# Mutating a helical minibinder against a DUF3828 protein

## The target and its site

The target was a DUF3828 domain-containing protein from Pectobacteriaceae, possibly a single domain of it.

Target sequence: MPGGMEVDTPLACIKHYFAEMKALDDLYLPLPEDKDEMHARLEKMTPRRAEIYQKYWCRNDDYWLDNSYGGTSKYTFDDGMLIESGENFNDAVFIVIRRREYNMERRELWLFALTDDGWKIADLLIFDEQ

Starting minibinder, 72 residues: MMTFKELLAKRLGMTEEELEEFLDELREFAKENGDDKNEIFSYIKEKVKESGGKSETDIIKVAMILFFEIRQ

Predicted starting complex, target first:
């Protein structure tokens, strides 16, 4: 009964986006300490991150290409993702997710829009917990 | 540091006080229209569109955020 679960549902879209970003990060992280080697590695990684963005994110007039890097990938789900709430509309979905990033608990509002190529990530907003 | 409501107000070209008044107006519309979330969402999209200057994607993004806020 599965029918296009990967990019045809918003939750699958996030999960596949994280998986591709993590796979890329695992090939290249941690970055070398030498500045010239680090720069050369980033020149390889950045276009590949951009390709993943184009696959999963809506049109990117002010695209949000994550240029931050840690020692390991931040695109992980410790103990899974906890969905707190969400709403579905004909052409739009939002989901409020609680997850851990680098041992920090955070709450995120993920926005999705239906495009000609299926569901895509439209935006991500991170809440203060207060 | 900019709060979530400060960011939303800037996207809409209004003050935080104007945003709160706008949110209250949307909440009243939502009460009058009960369980029809798609009608409420369509109304919000039209109000965001009336402010002008936004792409289709931005209208949808802002409308989703406003819907989230009125349902808190």
């Amino acid at each position: 009964m599965p029918g296009g679960m990967e990019v045809d549902t918003p939750l699958a879209c996030i999960k596949h986006y994280f998986a591709e970003m993590k796979a890329l990060d695992d090939l290249y992280l941690p970055l070398p300490e030498d500045k010239d080697e680090m720069h050369a590695r980033l020149e390889k990684m950045t276009p590949r991150r951009a390709e993943i963005y184009q696959k999963y994110w809506c049109r990117n007039d002010d695209y949000w290409l994550d240029n931050s890097y840690g020692g390991t990938s931040k695109y992980t789900f410790d103990d899974g993702m906890l969905i707190e709430s969400g709403e579905n509309f004909n052409d739009a979905v939002f989901i409020v997710i609680r997850r851990r990033e680098y041992n920090m608990e955070r709450r995120e509002l993920w926005l999705f829009a239906l495009t000609d190529d299926g569901w895509k990530i439209a935006d991500l907003l991170i809440f203060d917990e207060q | 540091m900019m709060t979530f409501k400060e960011l939303l107000a800037k996207r809409l070209g209004m003050t935080e006080e104007e945003l709160e008044e706008f949110l209250d107006e949307l909440r009243e519309f939502a009460k009058e229209n009960g369980d029809d979330k798609n009608e409420i969402f369509s109304y919000i999209k039209e109000k965001v569109k009336e402010s002008g200057g936004k792409s289709e994607t931005d209208i949808i993004k802002v409308a989703m955020i406003l819907f989230f806020e009125i349902r808190q």

The site lay mostly on the target's strands, where Phe89, Ala92, Val93, Phe94, Val96, Leu109, Leu111, Leu125 and Phe127 offered a hydrophobic surface accompanied by acidic Glu87 and Asp123.

The binder's helix 4 met this surface through Lys61, Met64, Ile65, Phe67 and Phe68. Helix 1 added Phe4 and Arg11, and helix 3 added Lys37, Phe41 and Lys45.

All structures were model-generated, and binding effects were predicted from them rather than measured. Each mutant was built on, and compared with, the best design so far, called the baseline.

## T57L and F67Y

The predicted outcome of T57L with F67Y was a large gain in binding. On helix 4, Thr57 had only grazed target Cys58, whereas the larger, nonpolar leucine packed against it. Tyr67 kept phenylalanine's contacts with target Glu87, Phe89 and Phe94 while adding a hydroxyl, which may suit a partly polar neighborhood. Either mutation could have helped, and both entered the baseline.

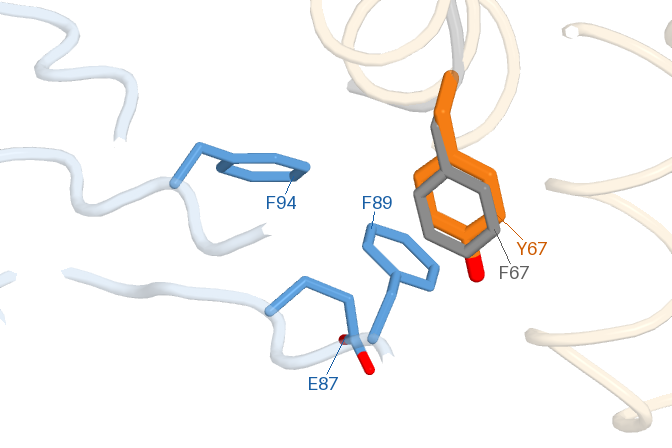
F67Y beside target Glu87, Phe89 and Phe94, with the old side chain gray, the new one orange and target residues blue. Each close-up shows one of several predicted models, with close polar atoms joined by dashes; only those that persist from model to model count as bonds in the text.

## R11H, K37H and Q72H

In the R11H, K37H, Q72H mutant, predicted recognition of the target was far poorer than in the baseline. Binder Arg11 and Lys37 had formed salt bridges with target Asp123 and Glu87, respectively, while terminal Gln72 had no steady partner. The mutant could not be placed reliably. Histidine, shorter and mostly neutral, probably could not sustain those bridges.

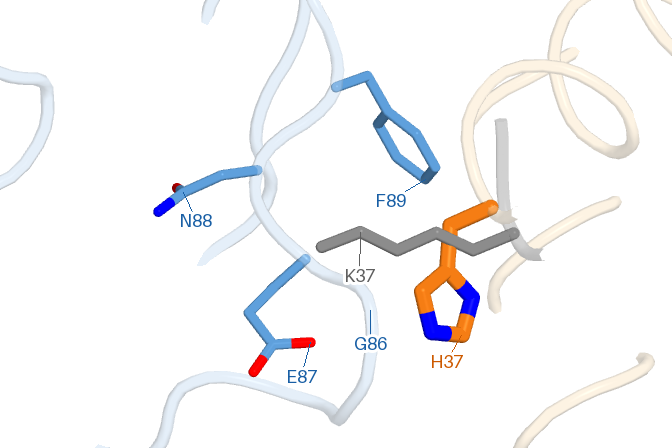
K37H beside target Glu87, Asn88 and Phe89.

## K61I and F68L

Between the baseline and the K61I, F68L mutant, the better predicted binder was the baseline, by far. Binder Lys61 had hydrogen-bonded to target Asn60 and paired with Asp123, while binder Phe68 covered target Phe94, Val96, Leu109 and Phe127. No dependable arrangement emerged for the mutant, plausibly because it lacked both a charge and a broad ring.

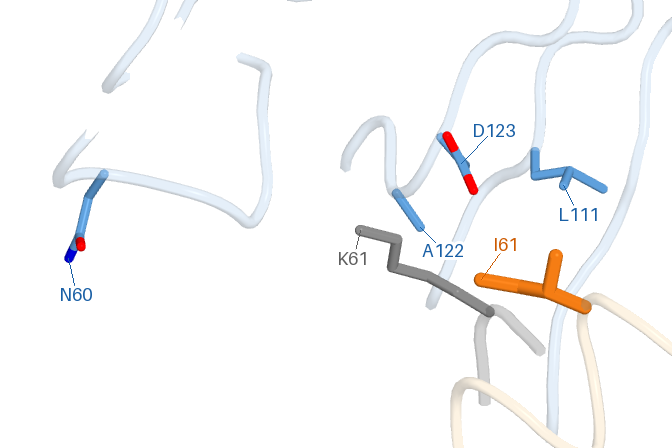
K61I beside target Asn60, Ala122 and Asp123.

## K37T, N38D and K61H

With K37T, N38D and K61H, predicted affinity fell far below the baseline. Both binder lysines had paired with target acids, whereas Asn38 on helix 3 only brushed target Phe89. The new geometry was uncertain, but removing two positive charges and adding a negative one seemed ill suited to this site.

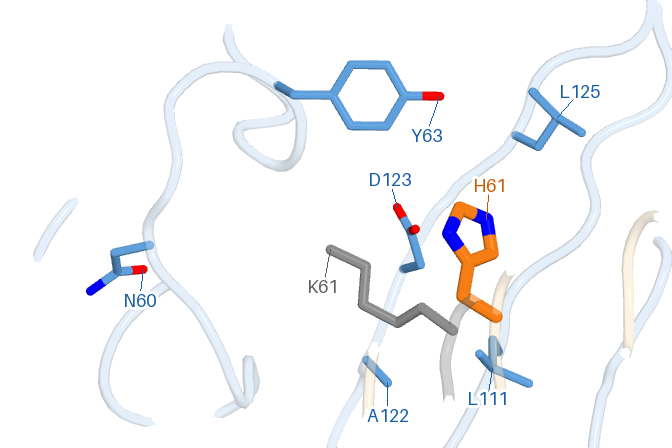
K61H among target Asn60, Tyr63, Leu111 and Asp123.

## N38S and K61H

The computed outcome of N38S with K61H was a large loss of binding. Binder Lys37 was intact this time, yet the complex remained poorly defined. Since binder Asn38 had made little contact, losing Lys61's bridge to target Asp123 was the likelier cause.

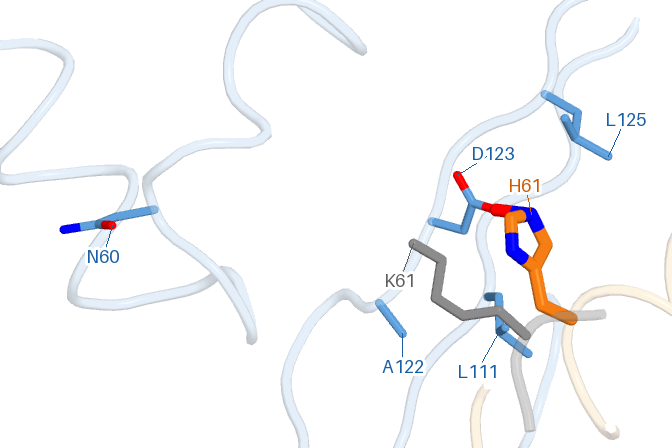
K61H beside target Asn60, Ala122 and Asp123.

## M1W, M64W and Y67W

In the M1W, M64W, Y67W mutant, modelled recognition was much poorer than in the baseline. Binder Met1 had no lasting contact, but Met64 had nestled among target Ala92, Val93, Phe94 and Leu111, and binder Tyr67 also lay against Phe94. No convincing fit was found, perhaps because two bulky tryptophans crowded helix 4 off the surface.

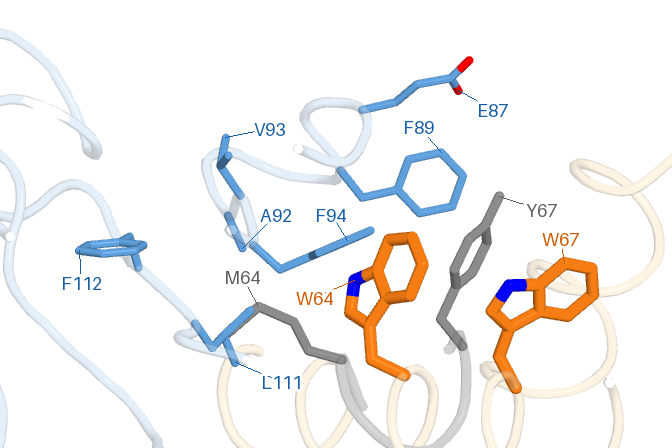
M64W and Y67W with target Glu87, Phe89, Phe94 and Leu111.

## M1S and K31E

Of the baseline and the M1S, K31E mutant, the better predicted binder was the mutant. Neither the binder's first residue nor position 31 on helix 2 touched the target steadily, before or after, so the contacts did not explain the gain. Both mutations were carried forward.

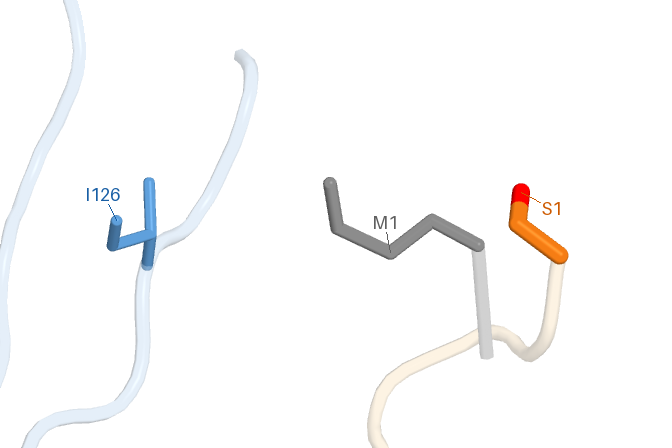
M1S shown with target Ile126.

## F41L and Q72L

After F41L and Q72L, expected affinity was greatly diminished versus the new baseline. Phe41 on helix 3 had rested on target Phe89 and Ala92, while binder Gln72 merely skimmed target Arg107. The mutant's placement was unreliable. Leucine preserved hydrophobicity, so position 41 may have needed the ring's size or flatness.

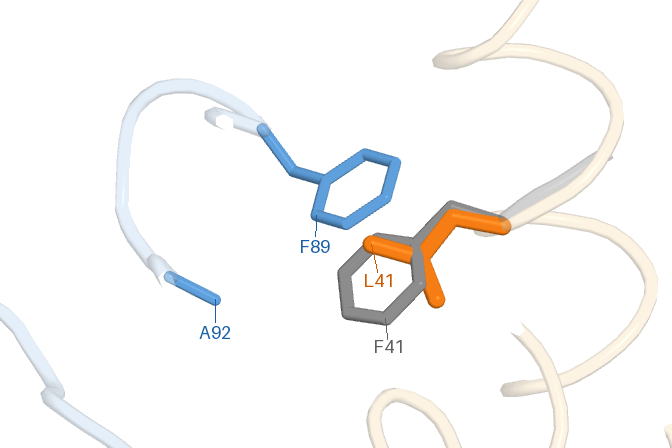
F41L overlaid on the baseline pose, beside target Phe89 and Ala92.

## F4L, D58S and M64A

F4L, D58S and M64A produced a large predicted loss of binding. Binder Leu4 kept target Phe127 but lost Leu125, and binder Ala64 reached only target Leu111, giving up Ala92, Val93 and Phe94.

Ser58 on helix 4 removed a like charge near target Asp62. Elsewhere, binder Asn38 gained a hydrogen bond to the target's Asn90 backbone, and binder Lys45 a salt bridge with target Asp91. These polar gains apparently could not repay the lost packing.

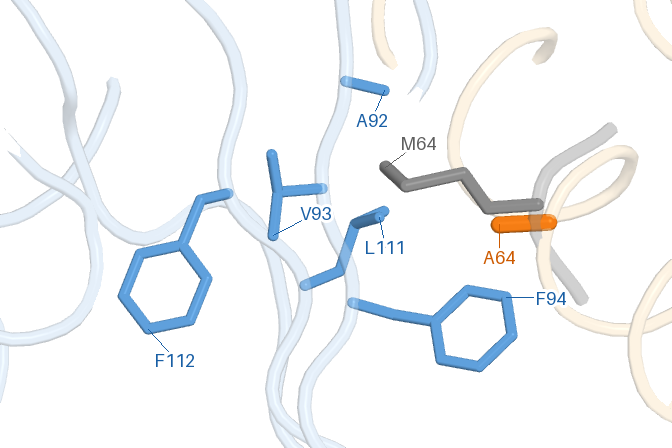
M64A beside target Ala92, Val93, Phe94 and Leu111.

## F4W, L57S and M64Q

In the F4W, L57S, M64Q mutant, predicted recognition was far below the baseline's. Binder Phe4 had lain against target Leu125 and Phe127, and binder Leu57 against target Cys58 and Asn60. The new contacts could not be established. Glutamine resembles methionine in length, but burying its polar amide at position 64 would probably be costly.

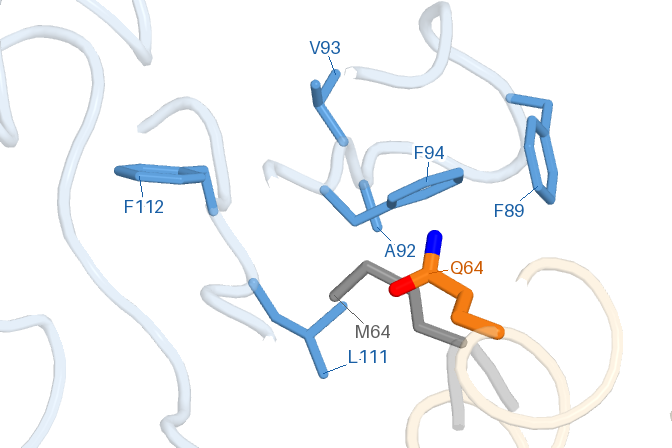
M64Q among target Phe89, Ala92, Phe94 and Leu111.

## R11I, K37V and M64D

Against the R11I, K37V, M64D mutant, the baseline was predicted to bind far better. Isoleucine and valine could not reproduce the salt bridges to target Asp123 and Glu87, and aspartate put a charge where methionine had met hydrophobic residues. Any of these might explain why no trustworthy complex emerged.

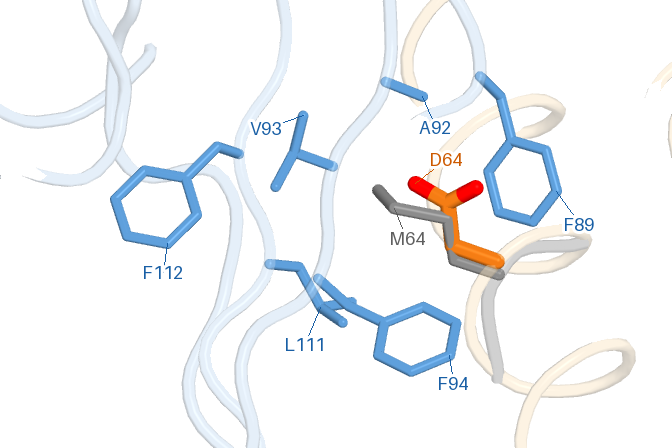
M64D overlaid on the baseline pose, near target Ala92, Phe94 and Leu111.

## K61Y and Q72M

With K61Y and Q72M, computed affinity dropped sharply from the baseline. Binder Lys61 had packed against target Leu111 and Ala122 while pairing with Asp123, whereas binder Gln72 was peripheral. The mutant's orientation was unresolved, but tyrosine's bulk and missing charge were the stronger suspects.

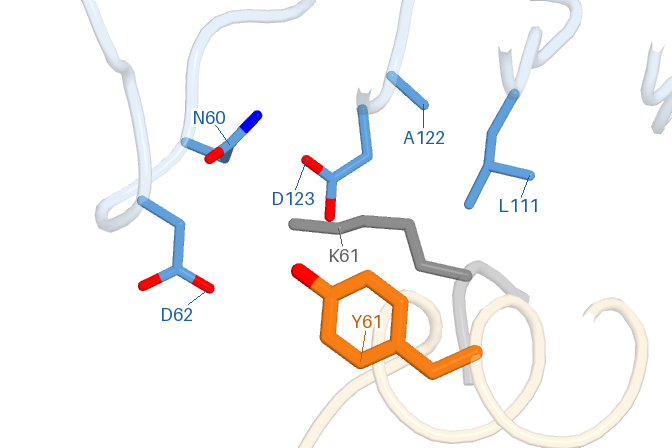
K61Y overlaid on the baseline pose, near target Leu111, Ala122 and Asp123.

## K61M and F68W

The predicted outcome of K61M with F68W was a large loss of binding. Binder Met61 still touched target Ala122 and Asp123, but lost the salt bridge and the Leu111 contact. Binder Trp68 kept all of phenylalanine's partners.

Elsewhere, binder Arg11 gained target Leu125, binder Phe41 lost target Ala92, and binder Asp58 no longer sat near target Asp62. Nonpolar contact alone seemed insufficient at position 61, although the larger ring at 68 may also have disturbed the fit.

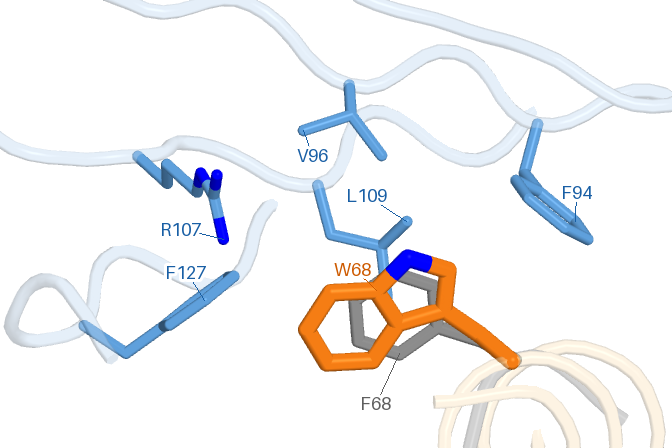
F68W beside target Phe94, Val96, Leu109 and Phe127.

## R11E and F41H

In the R11E, F41H mutant, expected recognition was much weaker than in the baseline. Glutamate reversed the charge that had paired with target Asp123, and histidine offered a smaller, more polar ring to target Phe89 and Ala92. Repulsion and poorer packing were plausible, though the structure was too uncertain to show either.

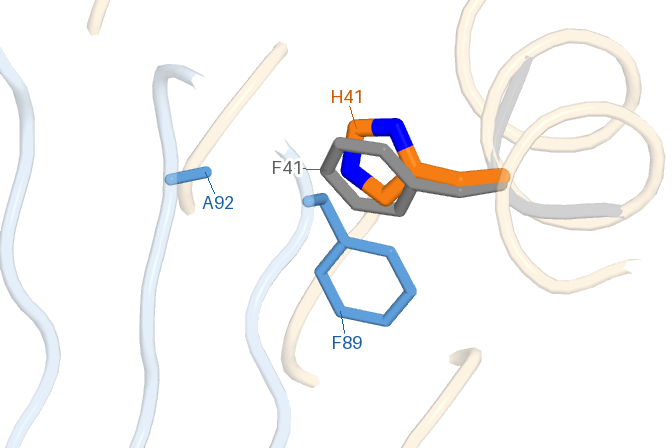
F41H overlaid on the baseline pose, beside target Phe89 and Ala92.

## R11N, N38I and K61Y

Between the baseline and the R11N, N38I, K61Y mutant, predicted binding strongly favored the baseline. Binder Asn38 had only lightly touched target Asn88, Phe89 and Asn90, but binder Arg11 and Lys61 had both bridged to target Asp123. Depriving that acid of both partners may explain the absence of a well-defined complex.

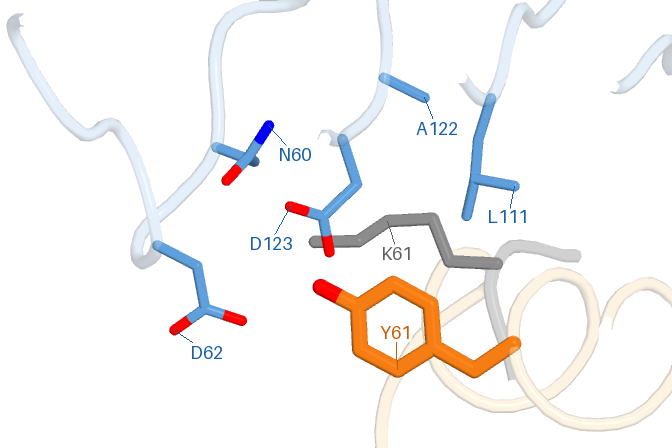
K61Y overlaid on the baseline pose, near target Asn60, Asp62 and Asp123.

## D58S and M64R

After D58S and M64R, predicted affinity was far lower than the baseline's. Serine removed the negative charge near target Asp62, but arginine brought a long, charged side chain to methionine's hydrophobic seat. No reliable placement emerged, and the arginine seemed the likelier reason.

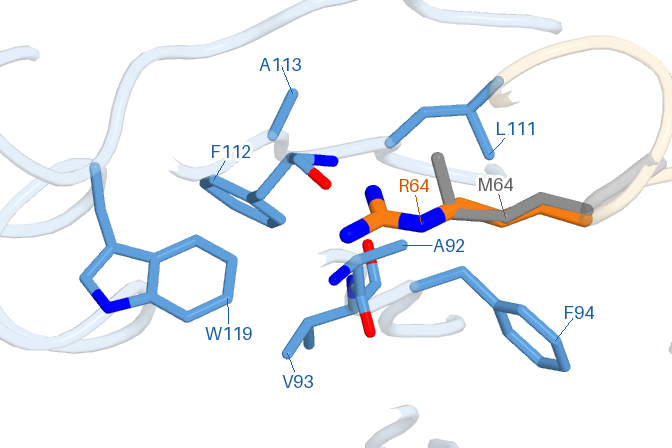
M64R overlaid on the baseline pose, among target Ala92, Val93, Phe94 and Leu111.

## K37R, I60A and F68Y

The modelled outcome of K37R, I60A and F68Y was a large loss of binding. Binder Lys37 had engaged target Glu87, Phe89 and the Asn88 backbone, while Ile60 on helix 4 scarcely reached target Ala92. The mutant's contacts were indeterminate. Arginine may have fitted poorly despite its charge, alanine may have loosened the binder's fold, or Tyr68's hydroxyl may have been unwelcome on a nonpolar patch.

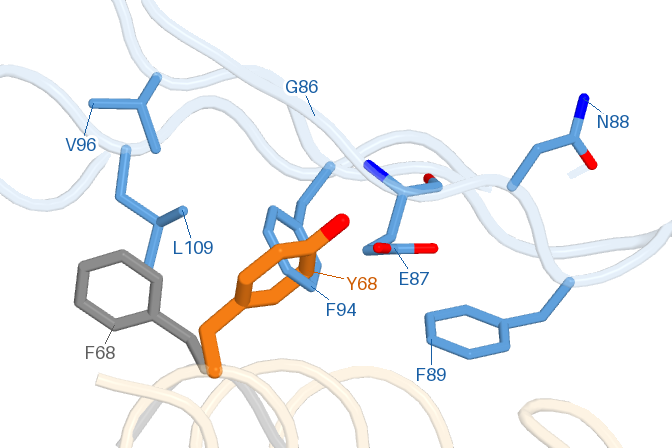
F68Y overlaid on the baseline pose, near target Phe94, Val96 and Leu109.

## F4I, S55D and D58E

In the F4I, S55D, D58E mutant, predicted recognition improved over the baseline. Binder Ile4 held both target Leu125 and Phe127, unlike the earlier leucine. In a binder loop, Asp55 formed a salt bridge with target Arg59, where serine had lacked a steady partner. Binder Glu58 remained near the like-charged target Asp62.

Binder Leu7 also gained packing against target Leu125, and binder Leu57 against target Arg59. The added bridge and packing plausibly helped, though no mutation was isolated. All three were kept.

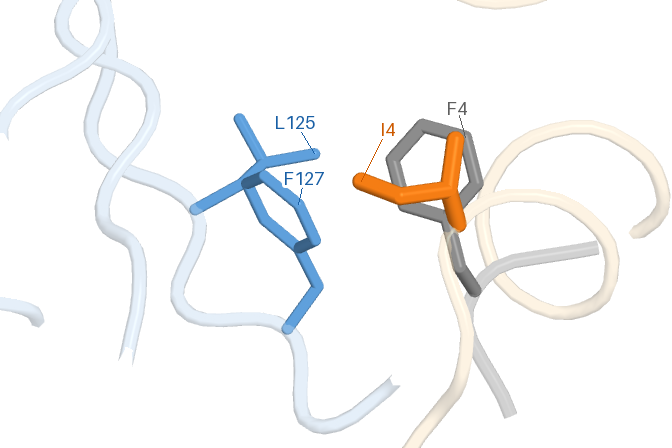
F4I beside target Leu125 and Phe127.

## The final design

The best design combined M1S, F4I, K31E, S55D, T57L, D58E and F67Y. It was predicted to bind far better than the start, with a confidently modelled interface.

Final sequence: SMTIKELLAKRLGMTEEELEEFLDELREFAEENGDDKNEIFSYIKEKVKESGGKDELEIIKVAMILYFEIRQ

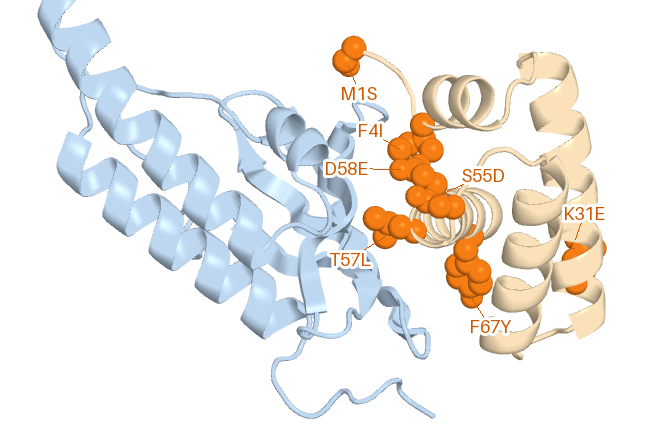
The final complex, with the target pale blue, the binder pale orange and side chains that differ from the start as orange spheres.

## What this target wants from a binder

The predictions favored a hydrophobic face on binder helix 4: flexible Met64, aliphatic Leu57 and Ile65, and aromatic Tyr67 and Phe68. Phe41 supported it, as did a nonpolar residue at position 4 reaching both target Leu125 and Phe127.

Around that core they favored complementary charges, with binder Arg11 and Lys61 on target Asp123, binder Lys37 on target Glu87, and binder Asp55 on target Arg59. In the final design, Lys61 also bridged to target Asp62.

They disfavored mutants that replaced those basic residues, altered Phe41 or Phe68, or made position 64 tiny, bulky, polar or charged. Because mutations always came in groups, each position's preference remained an inference.